# A minibinder against the MGS-like domain of carbamoyl phosphate synthase

The starting design was a 65-residue minibinder that laid two strands and two helices against its target, the MGS-like domain of the carbamoyl phosphate synthase large chain from Listeria monocytogenes serotype 4b.

Target sequence: TTMHDYGTVLLTVADRDKEEAVELAKRFNRIGFTIMATKGTASTLEEANIPVSQVKKIGENQETLIDYIRNGQVTLVVNTLTTGKRPERDGFQIRRESVENGIPVCTSLDTAEAILRVLESRSFELESMNASEVKQPKARV

Starting binder: MEKKLYLIRVNGLPFLFAAKELTFEEAKEVVKEDFGYEVNEDDLLEVEEIDGSEETIFNAKVEVQ

Predicted structure:
């Protein structure tokens, strides 16, 4: 029912989650997502040689992650809570905007991994049935 | 045990959350704490475990008519 293009996952995770996010990003990329991330997360992914596009935070003069969410350019959001002294103000805006635009949101890496397990299971099933190699034009978005 | 993927809907708005088990009360807490949505007595709250459909994950906003 789909092409193998899942669109773009937006990763913006707390510092404590960045190491695990690298492994998850590899898995997202492997099954067909392109990856977009905010500066700190993007830097971590770049250091691990994962293809990623950097997006600016809310309120910047250039295209922001909120604009990408509103325009349908993001199909999945992974945004984890920041520990420390900084308010989670931007995280709530991202989460609410995504939900209101019908974009799935993961607030923890456990949720992101659960999604990956579901999607990876489907990808394995498709490969097993791929004797005829039929490409279908139905795509998400 | 391994965490399961749940779909929480509040008046049709979808929220995804992984947990070993997710009760109705825990779902309300998740929506409030993680997303800032208050679930009121007049709201329709639904909780469903998702077990294998990408369509469910990505088309959660689409209420099939």
């Amino acid at each position: 029912t789909t092409m193998h293009d899942y669109g773009t996952v937006l990763l913006t995770v707390a510092d404590r989650d960045k190491e695990e996010a690298v492994e998850l990003a590899k898995r997202f990329n492997r099954i067909g997502f392109t990856i977009m991330a905010t500066k700190g997360t993007a830097s971590t992914l770049e250091e691990a040689n994962i293809p990623v596009s950097q997006v600016k935070k809310i309120g910047e003069n250039q295209e922001t992650l909120i604009d990408y969410i509103r325009n349908g350019q993001v199909t999945l959001v992974v945004n984890t809570l920041t520990t420390g002294k900084r308010p989670e103000r931007d995280g709530f805006q991202i989460r609410r905007e995504s939900v209101e635009n019908g974009i799935p949101v993961c607030t923890s890496l456990d949720t992101a991994e659960a999604i990956l397990r579901v999607l990876e299971s489907r990808s394995f099933e498709l490969e097993s049935m791929n004797a005829s190699e039929v490409k279908q034009p139905k795509a998400r978005v | 045990m391994e965490k399961k993927l749940y779909l929480i809907r509040v008046n049709g708005l979808p929220f995804l959350f992984a947990a070993k088990e997710l009760t109705f009360e825990e779902a309300k807490e998740v929506v409030k704490e993680d997303f800032g949505y208050e679930v009121n007595e007049d709201d329709l709250l639904e909780v469903e475990e998702i077990d294998g459909s990408e369509e469910t994950i990505f088309n959660a906003k689409v209420e099939v008519q």

From the binder's strands, Leu5 and Leu16 met target Ile115, Leu13 and Phe15 covered target Val99, and Ala18 sat against target Asp110 and Thr111. The first helix set Phe35 among target Arg95, Val99, Val105 and Thr107, while the second brought Ile57 and Phe58 to a hydrophobic patch including target Val118 and Leu119. Binder Glu2, Lys3 and Glu54 added salt bridges.

All structures and effects on binding were computed, not measured.

## Step 1: Leu16→Thr

With Leu16→Thr in place, the binder was predicted to roughly match the starting design. Leucine in the second strand had rested on target Ile115, whereas threonine only grazed target Val105 and Thr111, and binder Ala18 came away from target Asp110. The leucine's packing seemed dispensable, but the mutation was not kept.

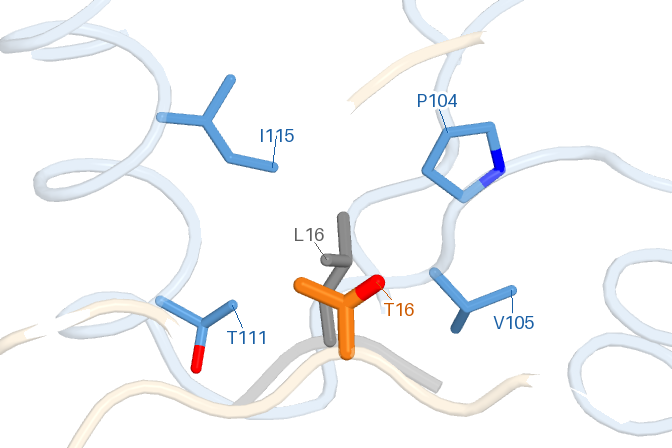
Leu16→Thr, with the old side chain in gray, the new one in orange and target Pro104, Val105, Thr111 and Ile115 in blue. Here and below, any dashes link polar atoms that lie close in one sampled model; the discussion ignores those that don't recur across predictions.

## Step 2: Ile57→Arg

The prediction for Ile57→Arg was that it bound about the same. Arginine found no lasting partner to replace isoleucine's contacts with target Ile115 and Val118. The pose moved, and binder Tyr37 and Glu54 lost contacts too. Why this cost so little was unclear, and isoleucine stayed.

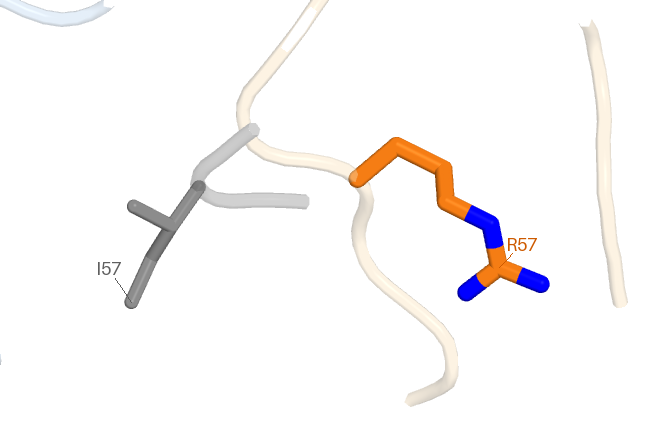
Ile57→Arg, with the old binder laid onto the new pose and no target residue near enough to draw.

## Step 3: Glu2→Trp

Glu2→Trp made little difference to computed binding. The loop glutamate had formed a salt bridge with target Arg117, which tryptophan merely brushed. That charge pair probably contributed little, as is common near solvent. The design was left unchanged.

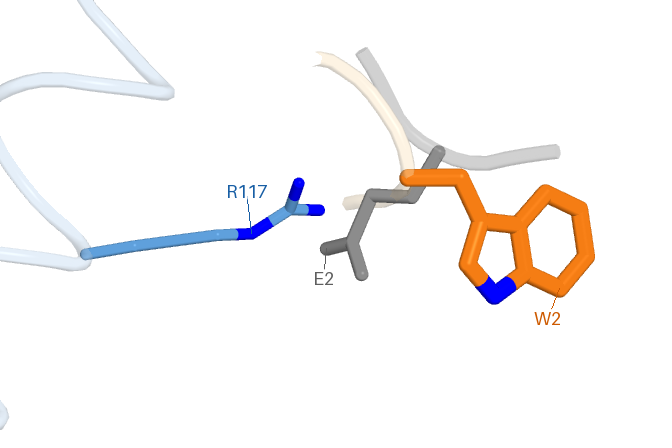
Glu2→Trp beside target Arg117.

## Step 4: Glu54→Tyr

In the Glu54→Tyr variant, modelled binding was weaker than in the best design so far. This second-helix residue gave up a hydrogen bond to target Tyr6 and a salt bridge with target Arg122, and lay against target His4 and Arg122. Binder Asp34 gained target Leu81, but binder Leu5 lost target Ile115 and binder Phe58 lost target Tyr6. The bulky ring may have disturbed the packing, and it was dropped.

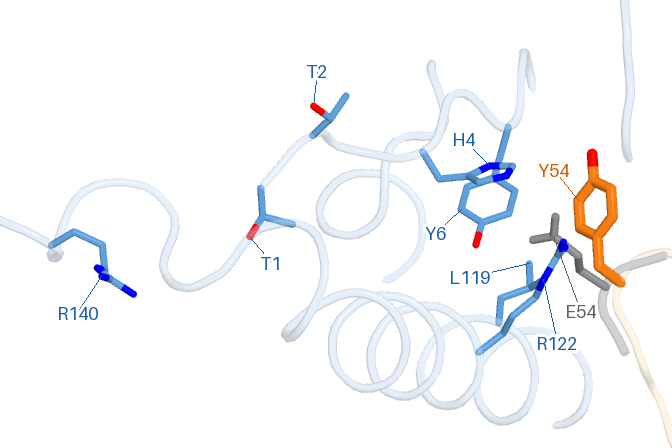
Glu54→Tyr among target residues including His4, Tyr6, Leu119 and Arg122.

## Step 5: Glu33→Trp

Given Glu33→Trp, binding was expected to diminish. On the first helix, glutamate had skimmed target Phe92, and tryptophan only skimmed target Pro87. The harm may have been indirect, since binder Phe35 lost target Arg95 while binder Asp34 picked up target Leu81. Glutamate was retained.

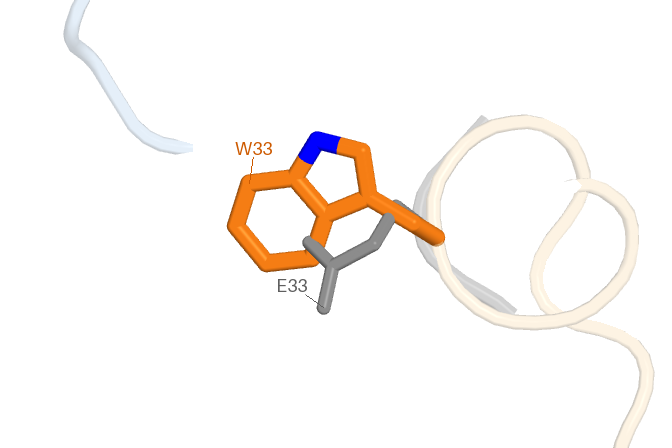
Glu33→Trp, with no target residue close enough to show.

## Step 6: Tyr37→His

Carrying Tyr37→His, the binder was predicted to perform much like the best design so far. The loop tyrosine had leaned on target Arg96 and hydrogen-bonded to target Glu100. Histidine held neither, and binder Phe35 lost target Val99. Tyrosine thus appeared nonessential, though it stayed.

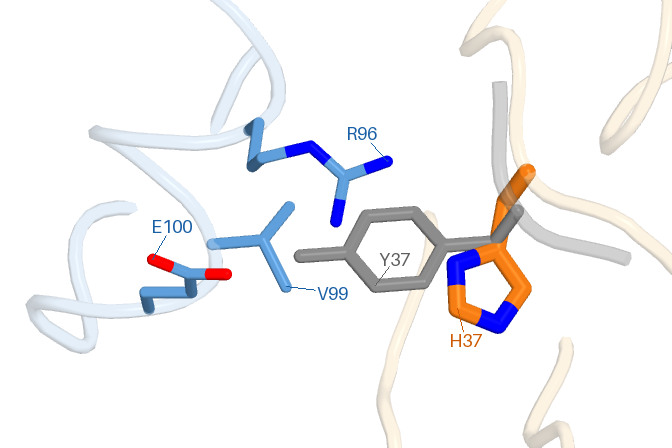
Tyr37→His with target Arg96, Val99 and Glu100.

## Step 7: Glu55→Gln

For Glu55→Gln, the computed verdict was about equal binding. Neither side chain engaged the target consistently from this second-helix position, which may be why removing the charge mattered little. The mutation was not adopted.

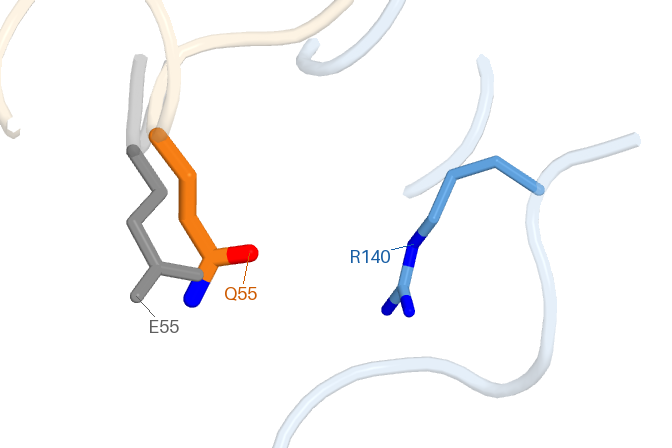
Glu55→Gln near target Arg140.

## Step 8: Tyr37→Gln

Tyr37→Gln left predicted binding essentially unchanged. A hydrogen bond to target Arg96 replaced tyrosine's contacts with target Arg96 and Glu100, while binder Gly36 lost its backbone hydrogen bond to that arginine. The exchange may have roughly balanced out, and tyrosine remained.

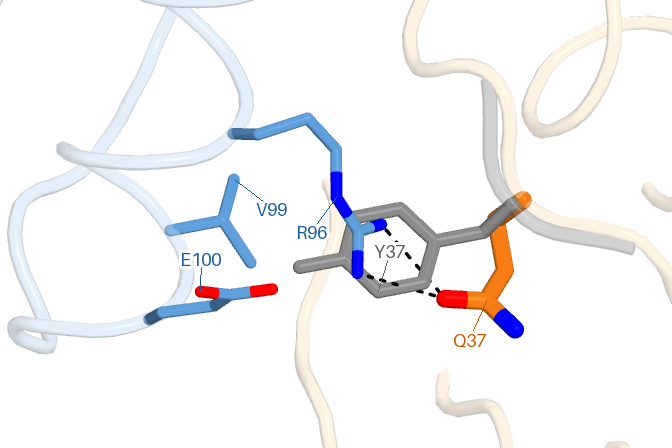
Tyr37→Gln with target Arg96, Val99 and Glu100.

## Step 9: Phe15→Trp

In the Phe15→Trp variant, the modelled hold on the target was weaker. This second-strand side chain moved from target Val99 to Val105. Binder Ala18 lost target Asp110, and binder Gly36 and Tyr37 lost their contacts with target Arg96. The larger indole probably crowded the interface, and phenylalanine was kept.

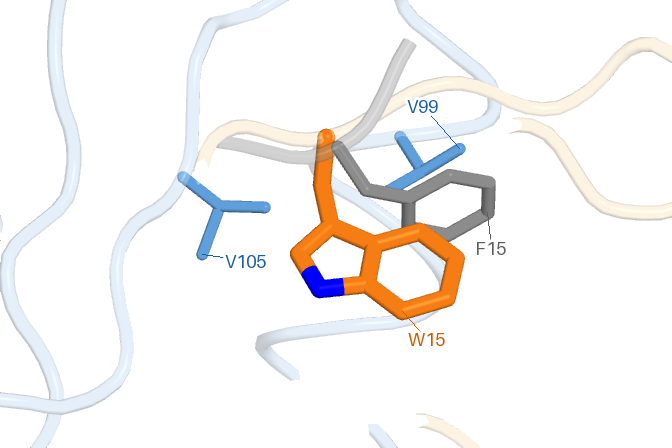
Phe15→Trp beside target Val99 and Val105.

## Step 10: Ala18→Ile

Given Ala18→Ile, expected binding fell sharply. Alanine had nestled against target Asp110 and Thr111, with a backbone hydrogen bond to the latter. The variant could not be placed reliably, so its contacts were unknown, but a branched side chain plausibly lacked room. It was discarded.

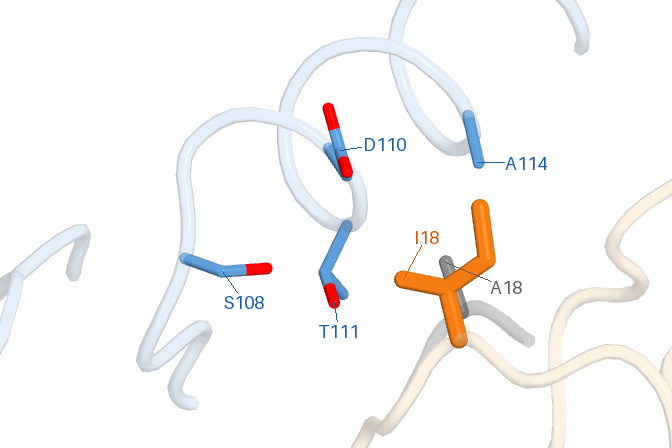
Ala18→Ile with target Ser108, Asp110, Thr111 and Ala114.

## Step 11: Phe17→Thr

With Phe17→Thr in place, the binder was predicted to outbind the best design so far. Phenylalanine had only glanced off target Thr107 and Thr111, and threonine just reached Thr111, so the contacts did not explain the gain. Threonine's preference for strands may have helped. The mutation was carried forward.

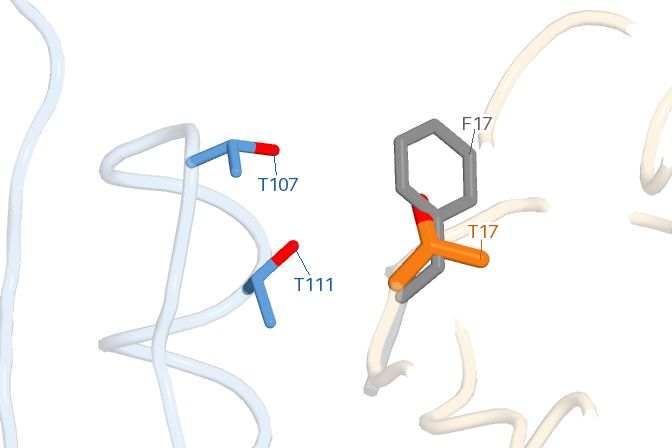
Phe17→Thr near target Thr107 and Thr111.

## Step 12: Ala18→Thr

The prediction for Ala18→Thr was that it bound worse than the best design so far, which now held Thr17. The new threonine added a hydrogen bond to target Thr111 but left target Asp110. The binder shifted, bringing its Pro14 onto target Gly102, parting its Glu2 from target Arg117 and costing its Lys3 the packing against target Asp110. Even modest extra bulk seemed too much, and alanine stayed.

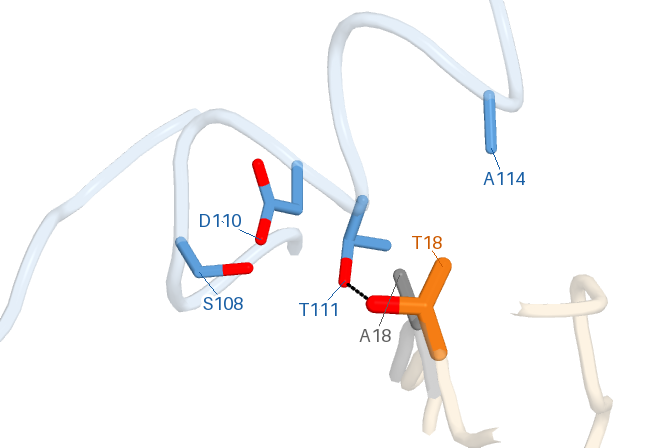
Ala18→Thr with target Ser108, Asp110, Thr111 and Ala114.

## Step 13: Glu2→Gln

Glu2→Gln made no clear difference to modelled binding. Glutamine still lay along target Arg117 but could not form the salt bridge, again suggesting that this charge was optional. The mutation was not kept.

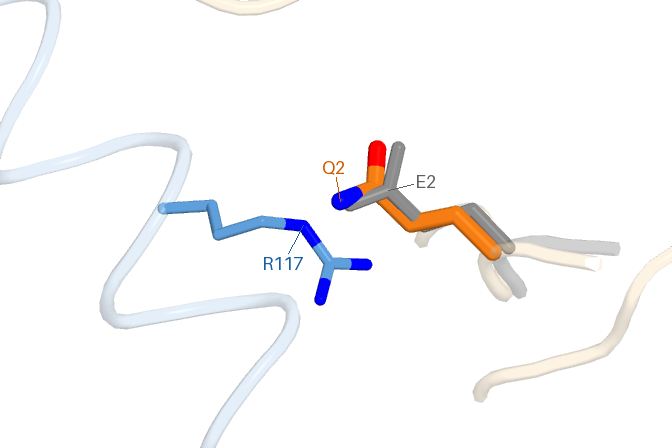
Glu2→Gln beside target Arg117.

## Step 14: Tyr37→Glu

In the Tyr37→Glu variant, computed binding was weaker than in the best design so far. Glutamate traded tyrosine's contacts for a salt bridge with target Arg96, and the pose changed. Since histidine and glutamine had been tolerated, a negative charge near target Glu100 was a possible cause. Tyrosine was retained.

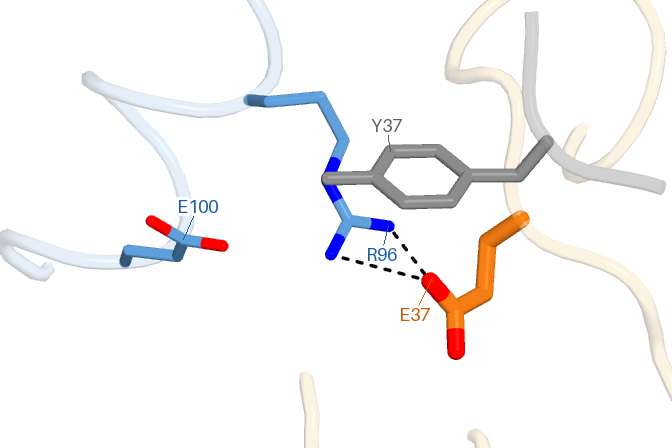
Tyr37→Glu with target Arg96 and Glu100.

## Step 15: Glu54→Pro

Given Glu54→Pro, binding was expected to improve. Proline gave up the hydrogen bond to target Tyr6 and the salt bridge with target Arg122, but stayed against that arginine and reached target Leu119. Its compact nonpolar ring may have fitted this hydrophobic edge better than glutamate or the much larger tyrosine. Pro54 joined Thr17 in the design.

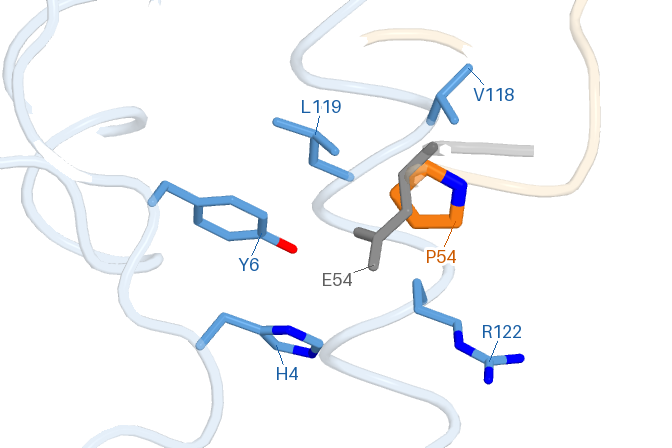
Glu54→Pro with target His4, Tyr6, Val118, Leu119 and Arg122.

## Step 16: Ala18→Phe

With Ala18→Phe, the binder was predicted to fall far short of the best design so far. The ring touched target Asp110, Thr111 and Ala114, but the backbone hydrogen bond to Thr111 was gone. In the altered pose, binder Pro14 met target Gly102, binder Lys3 lost contacts with target Asp110 and Arg117, and binder Ile57 left target Val118. The ring probably levered the strand away, and it was rejected.

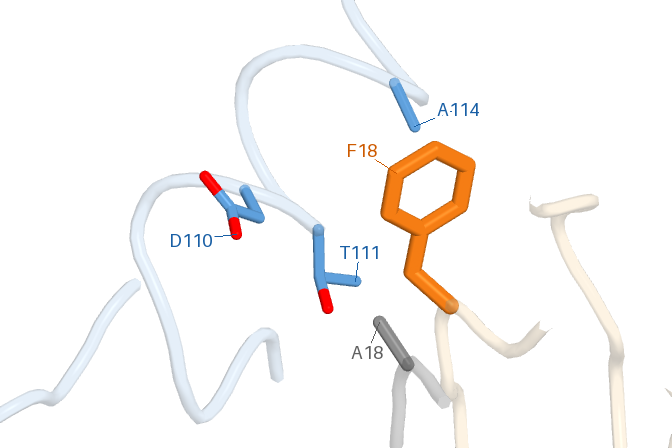
Ala18→Phe with target Asp110, Thr111 and Ala114.

## Step 17: Lys61→Leu

For Lys61→Leu, the computed verdict was far weaker binding. In the best design so far, this loop lysine hydrogen-bonded to the backbone of target Glu100, which a leucine side chain cannot do. That loss may have mattered, although the variant gave no dependable pose to inspect. Lysine stayed.

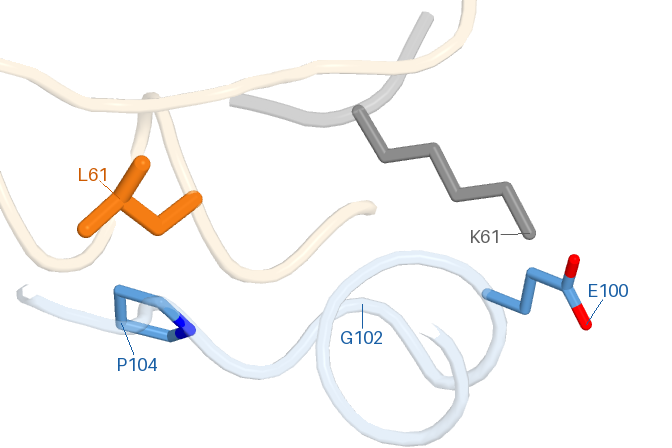
Lys61→Leu laid onto the earlier design's pose, with target Glu100, Gly102 and Pro104.

## Step 18: Lys20→Tyr

Lys20→Tyr made predicted binding stronger. Neither residue kept up contact with the target from this loop, so the interface offered no explanation. The mutation was carried forward.

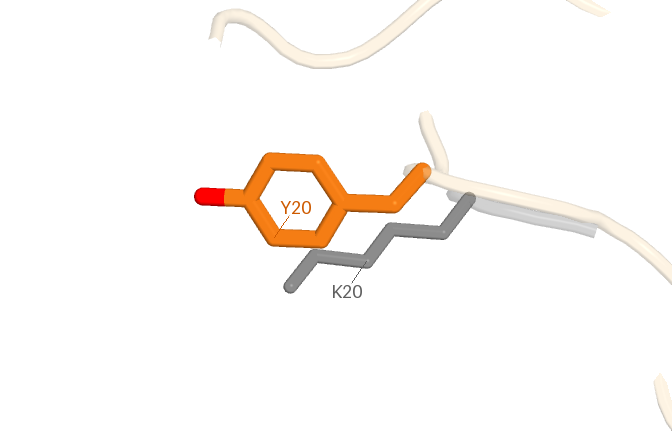
Lys20→Tyr, with no target residue near enough to draw.

## The final design

The best design overall carried Phe17→Thr/Lys20→Tyr/Glu54→Pro and was predicted to bind far better than the start. Its confidently modelled interface kept most of the original contacts. Among the differences, binder Gly52 made a backbone hydrogen bond to target Arg122, and binder Leu16 and Ile57 touched target Pro104.

Final binder: MEKKLYLIRVNGLPFLTAAYELTFEEAKEVVKEDFGYEVNEDDLLEVEEIDGSPETIFNAKVEVQ

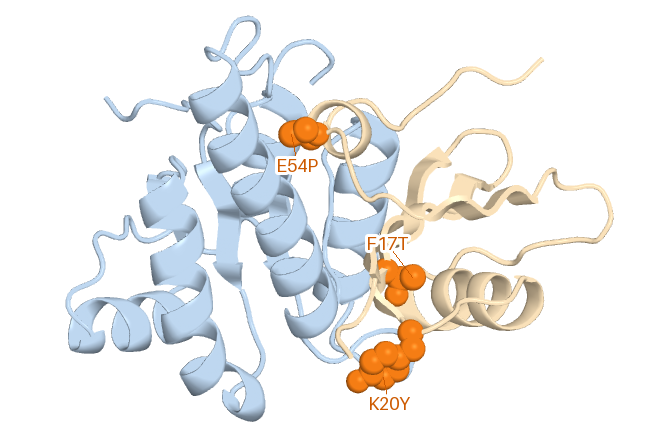
The final complex, with the target in pale blue, the binder in pale orange and the side chains changed from the start as orange spheres.

## What the predictions favor

The predictions favor a hydrophobic face with polar anchors. Binder Leu13, Phe15 and Phe35 cover the patch around target Val99, while binder Leu5, Ile57 and Phe58 cover target Ile115, Val118 and Leu119. Of these binder positions, only two were varied: 15 preferred phenylalanine to tryptophan, and 57 tolerated arginine.

The clearest preferences are for a small alanine at binder position 18, where the backbone bonds to target Thr111, and for lysine at 61, within reach of the backbone of target Glu100. Compact proline suits binder position 54. Threonine at 17 and tyrosine at 20 are also favored despite little or no target contact, and binder positions 2, 16 and 55 accepted the substitutions tried.

The predictions argue against added bulk at binder position 18, tryptophan at 15 or 33, tyrosine at 54, a negative charge at 37 and leucine at 61.